Changing a Minibinder for a SnoaL-like Protein One Residue at a Time

The starting design was a helical minibinder of 70 residues, and modelling could not place it reliably on its target, a SnoaL-like protein from Pedobacter. All structures and binding effects described here were predicted by computation, not measured.

Target sequence: MKKTQTLLGAVLILGSLTIPTAHLNAQTQIQTKNAAVTPVSVMDKAVYKHFEVLNISSSERRLSEMGKIYSSDFHIVDTFFEHFTCKDFNNAVNEIHKKFPGQNFTLVEVKTLNNVARATWKLGDALNGENIFLFKDGKITDIIAFVSVNK

Starting binder sequence: SEEDERNIRDARDAFREYRAAERRLRSASGDDAERIEDRISELRTRLGFLQIELAMAGLEDVFEEVKRNA

Folding the sequences together gives this model.
Amino acid sequence: MKKTQTLLGAVLILGSLTIPTAHLNAQTQIQTKNAAVTPVSVMDKAVYKHFEVLNISSSERRLSEMGKIYSSDFHIVDTFFEHFTCKDFNNAVNEIHKKFPGQNFTLVEVKTLNNVARATWKLGDALNGENIFLFKDGKITDIIAFVSVNK
Amino acid sequence: SEEDERNIRDARDAFREYRAAERRLRSASGDDAERIEDRISELRTRLGFLQIELAMAGLEDVFEEVKRNA
């Protein structure tokens, strides 16, 4: 029993050395990456803050607040828009406020996993969506959103 | 449906302009490239709102067709 497990372990190690030297390095790289996991409470706060920021009516104040929660290399892609800067995203949010006056973004549910948060939300009665937020160093680096128009 | 027809035409025109701007950017440099990039950003926003309008009208498939044919 113990010798069989040792022999099986040795076979796995030998097989690993021929192919999995790169495989073991990849696993080590993944583990090293995951050592910088964003705390759940930090992600929850950032997701709530994201929706509070979108609801700011002042364009200048909204852009200033975006700079506090998004990384310098921030990127967003959603069903309707794609933007590579906070400034360009903020301009799109200006137009959303014009299109849907008096309607607010409402966070419905948030769930977290390591450096990823998934949230569902509504924009009044007009839109609903599902966002994936990617985090690095406590800041949102990427938003991927699937947005639907309410019927 | 007159509004819907206008939105479809506007989407077609905006996609055409967007594709043309992408082509111009590939051969542009300096200040000209920066101006073209700004125009592309404006066109992305315009196309996003046209997509919303057509989706609200039940015509998102028409928007996707216009996008594919541009």

Each round made one substitution in the incumbent, the best design up to that point, and compared the two.

The first round made E60->D in the binder's third helix, where the old residue had no dependable contacts to report. The variant was predicted to engage the target about as strongly as the incumbent did. Shortening the acidic side chain left the pose just as uncertain, and E60 stayed.

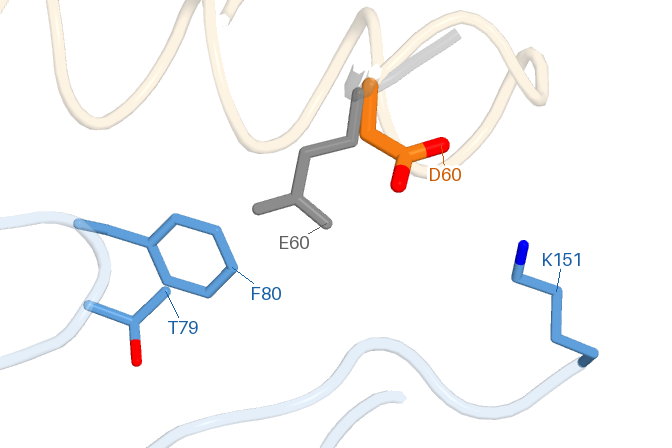
E60->D near target T79, F80 and K151, with the old side chain gray, the new one orange and target residues blue. Dashes in these pictures mark polar contacts in a single prediction; the text counts only contacts that most of the models share.

Next came M56->F in the second helix, again with no trustworthy contacts for the old residue. Modelled binding rose, and the variant became the incumbent. The binder now had a credible pose, with F56 resting against target F100, A126 and V149. A broad, rigid ring probably suited this hydrophobic patch better than flexible methionine.

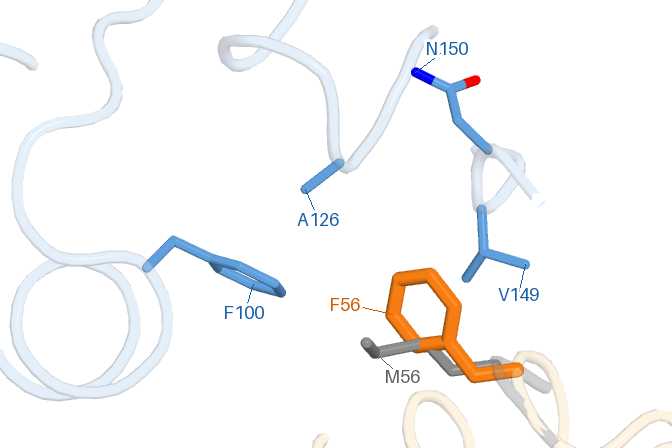
M56->F with target F100, A126, V149 and N150.

Q51->V, also in the second helix, replaced a glutamine that lay against target F80. The predicted verdict was destabilizing for binding, so Q51 stayed. The pose became uncertain again. Valine is short and branches near the backbone, so it may have lacked the reach for F80 or sat poorly in the helix.

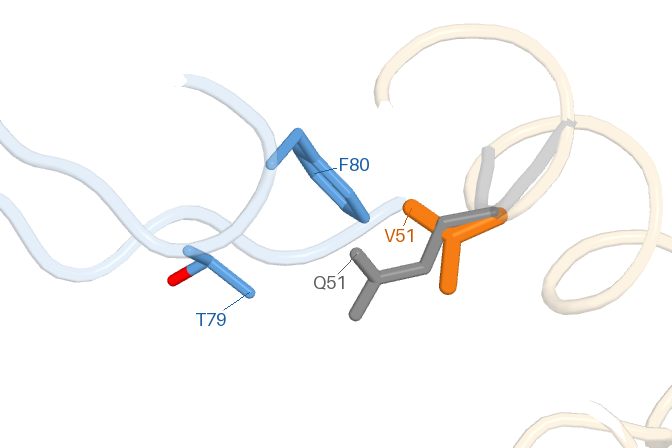
Q51->V, overlaid on the earlier design's pose, with target T79 and F80.

Further back along that helix, R44->N changed an arginine that only grazed target F80, F81, E82 and F84. It had an essentially neutral influence on predicted binding and was not adopted. Asparagine still brushed F80, F81 and E82, suggesting that neither arginine's length nor its charge was essential.

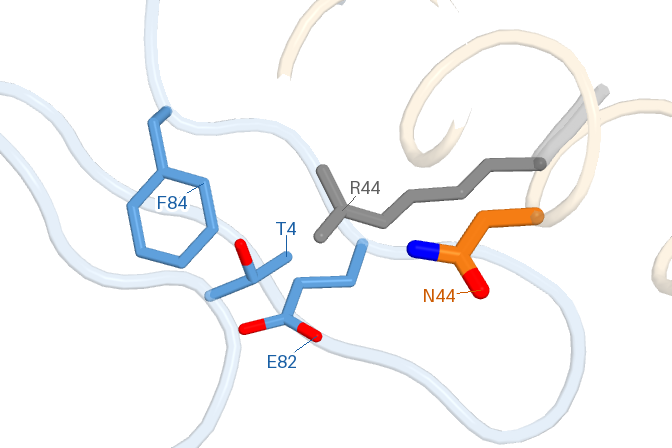
R44->N with target T4, E82 and F84.

R44->F put an aromatic ring in place of the same lightly touching arginine. Were the binder to take it on, the expected result would be a loss of binding, so it was set aside. No reliable pose remained. Despite the target's nearby phenylalanines, this position may have needed a polar group, perhaps because it lay near E82 and solvent.

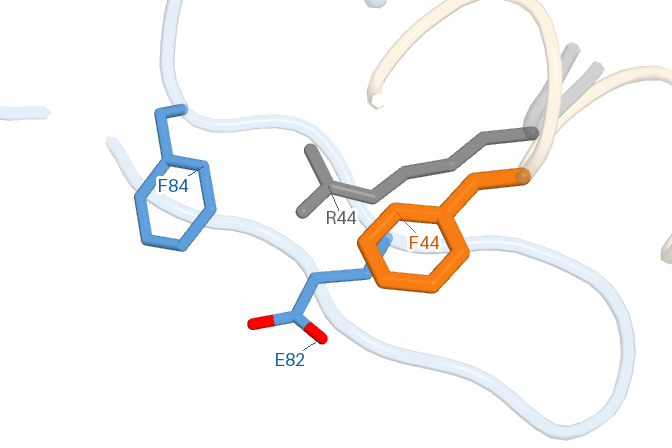
R44->F with target E82 and F84.

G48->T added a side chain where the binder's glycine lightly touched target F80 and F81. The variant was predicted to engage the target far less strongly than the incumbent did and was dropped. Its placement was uncertain. The helix probably passed too close to those rings to leave room for a branched side chain.

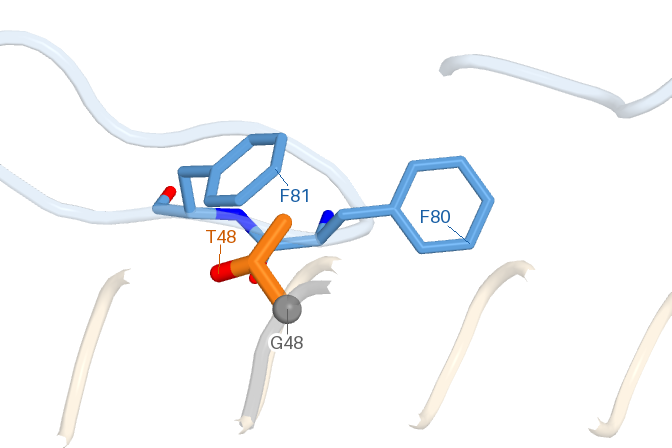
G48->T, overlaid on the earlier design's pose, with target F80 and F81.

R44->L returned to the arginine that skimmed target F80, F81, E82 and F84. Binding fell in the model, and R44 stayed. The pose was again unresolved. With asparagine tolerated and both hydrophobic replacements disfavored, polarity seemed to matter more than size here.

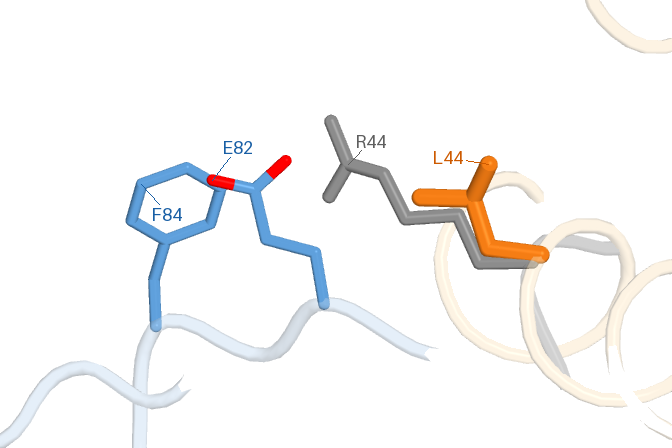
R44->L, overlaid on the earlier design's pose, with target E82 and F84.

F56->I exchanged the binder ring lying on target F100, A126 and V149 for an aliphatic side chain. The computed verdict was destabilizing, and F56 remained. Like the original methionine, isoleucine gave no settled pose, which suggested that this patch needed an aromatic shape as well as hydrophobicity.

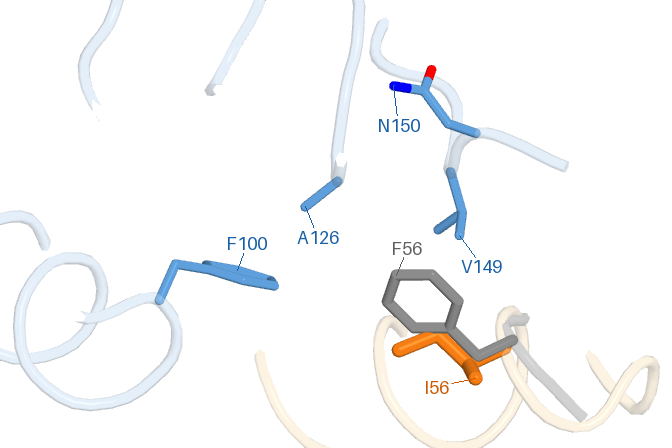
F56->I with target F100, A126, V149 and N150.

Next door, A55->W enlarged an alanine that nestled against target V149. It strongly disfavored predicted binding and was discarded. The binder could no longer be placed with confidence, plausibly because tryptophan was too bulky for a space that a methyl group already bridged.

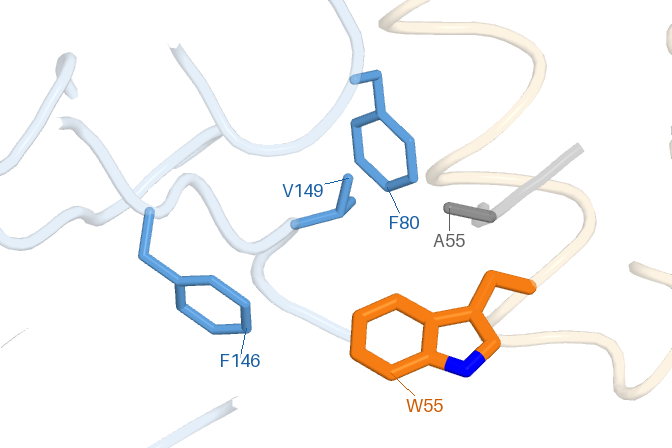
A55->W with target F80, F146 and V149.

I52->G removed a binder side chain that pressed against target F80 and F81. The expected result was a large loss of binding, so I52 stayed. No dependable pose survived. Glycine presumably gave up the hydrophobic packing on those rings and may also have loosened the helix.

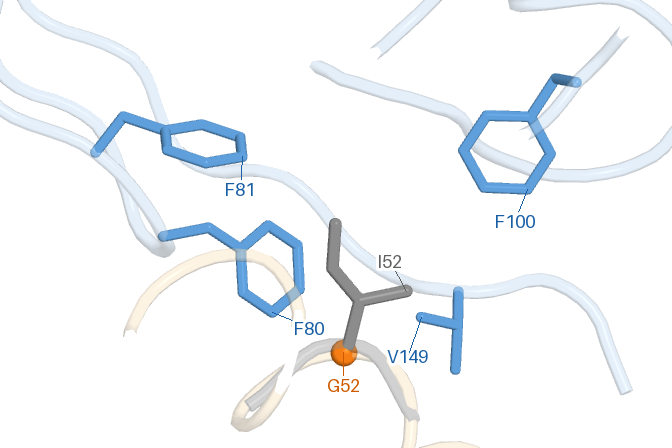
I52->G, overlaid on the earlier design's pose, with target F80, F81, F100 and V149.

F49->M replaced a binder ring in contact with target F81, E95, I96 and K99. The variant was predicted to engage the target far more strongly than the incumbent did, and took its place. Methionine kept the same partners, while hydrogen bonds appeared from binder T45 to target H83 and from binder Q51 to the backbone of target T79. The slimmer, more flexible side chain may have let the whole helix settle into a better fit.

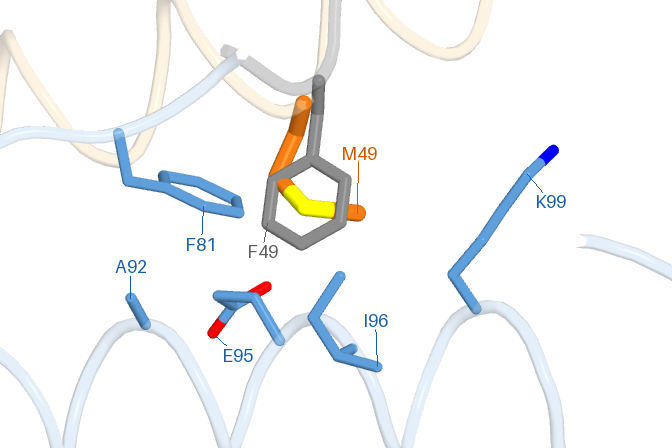
F49->M with target F81, A92, E95, I96 and K99.

Earlier in the second helix, S41->G removed a serine that touched target D88 and hydrogen-bonded to it. Modelled binding rose, making this the new incumbent. Glycine only skimmed target H83 and D88. The contacts alone did not explain the gain, though losing the side chain might have eased the helix's approach.

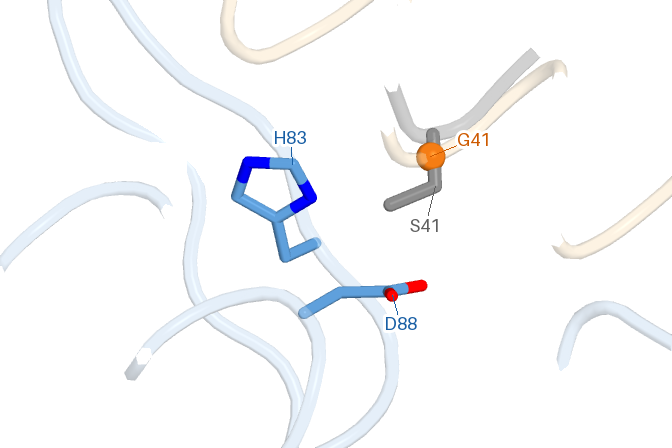
S41->G with target H83 and D88.

G41->N put a polar side chain back where glycine brushed target H83 and D88. The predicted verdict was destabilizing, and G41 was kept. Asparagine restored the packing and hydrogen bond with D88, but binder F56 lost a contact it had by then made with target K99. Serine and asparagine both bonded to D88 and both trailed glycine, so clearance probably mattered more than that bond.

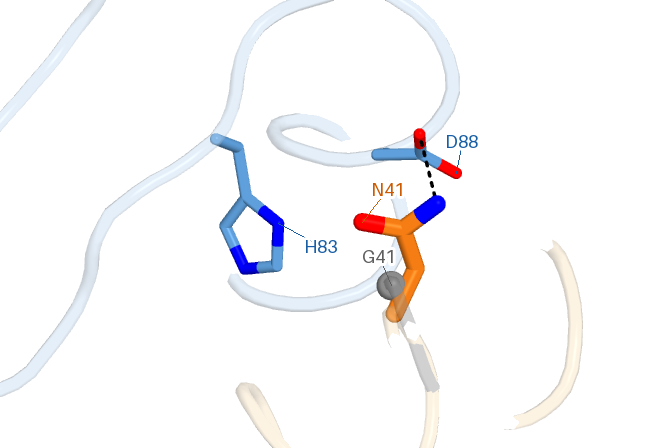
G41->N with target H83 and D88.

F56->Y added a hydroxyl to the binder ring that lay against target K99, F100, A126 and V149. Its influence on predicted binding was about neutral, so F56 stayed. Tyrosine still packed against F100 and V149 and hydrogen-bonded to the backbone of A126, but no longer packed against K99. The ring shared by both residues appeared to be the important feature.

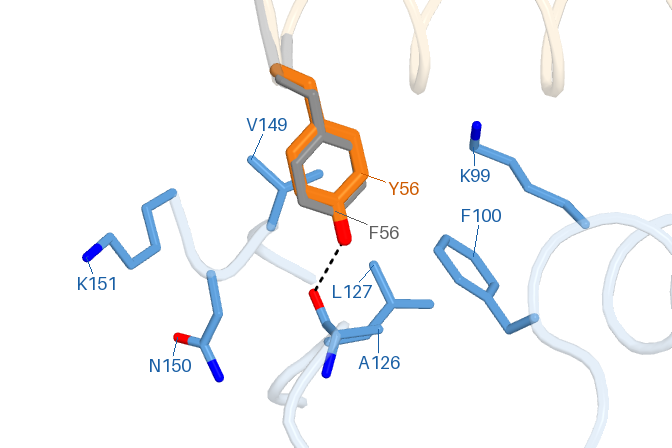
F56->Y with target K99, F100, A126 and V149 among the residues drawn.

Q51->L replaced the glutamine that rested on target F80 and hydrogen-bonded to the backbone of target T79. Essentially no change in binding was expected, and the incumbent stood. Leucine kept the F80 contact without the hydrogen bond. Elsewhere, binder A55 reached F80 and binder E60 formed a salt bridge with target K151, while F56 lost touch with K99. These shifts may have balanced out. Leucine's extra reach could explain why it was tolerated when valine was not, although valine was tried in an earlier design.

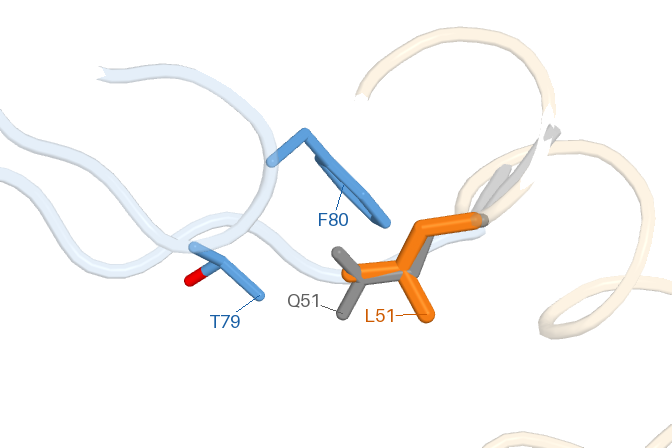
Q51->L with target T79 and F80.

A55->L enlarged the binder alanine sitting against target V149. The variant was predicted to engage the target less strongly than the incumbent did and was not kept. Leucine touched both F80 and V149, but binder M49 lost its contact with target I96, and F56 lost its contact with K99. The added bulk probably nudged the helix away, consistent with the larger penalty for tryptophan.

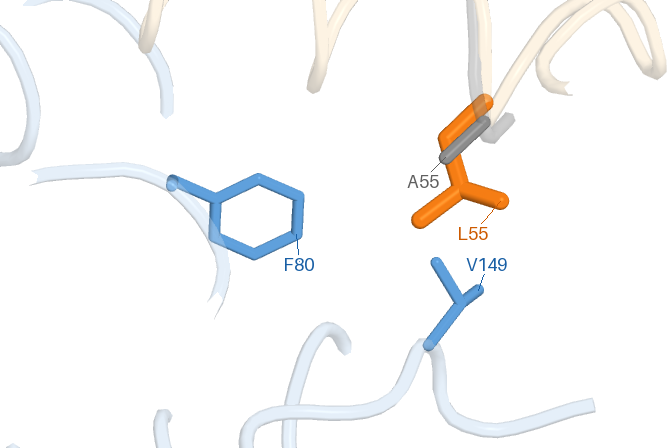
A55->L with target F80 and V149.

The best design overall carried S41->G + F49->M + M56->F. Its predicted binding was far better than that of the starting design, and its interface was modelled with confidence.

Final binder sequence: SEEDERNIRDARDAFREYRAAERRLRSASGDDAERIEDRIGELRTRLGMLQIELAFAGLEDVFEEVKRNA

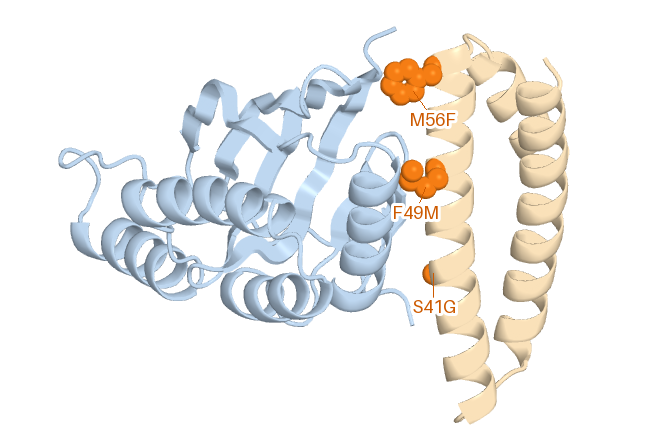
The whole final complex, with the target pale blue, the binder pale orange and side chains that differ from the start as orange spheres.

The predictions favored a binder whose second helix lay close against the target, held by well-fitted hydrophobic side chains. Position 56 called for an aromatic ring, F or Y, against target F100 and V149. Position 52 needed its side chain against target F80 and F81, while position 49 did much better with flexible methionine than with phenylalanine among target F81, E95, I96 and K99.

Polar contacts accompanied that core: binder T45 hydrogen-bonded to target H83 and binder E53 formed a salt bridge with target K99, though neither was tested by substitution. Position 51 accepted glutamine or leucine against target F80. Position 44 favored a polar residue, and arginine remained there, touching target F84, despite the like charge of target K2 nearby.

The models also favored keeping the close approaches small, with glycine at binder positions 41 and 48 and alanine at 55. They argued against extra bulk at those sites, hydrophobic residues at 44, valine at 51, glycine at 52 and methionine or isoleucine at 56. An added hydrogen bond or contact was not enough by itself, and the fit of the whole helix appeared to count for more.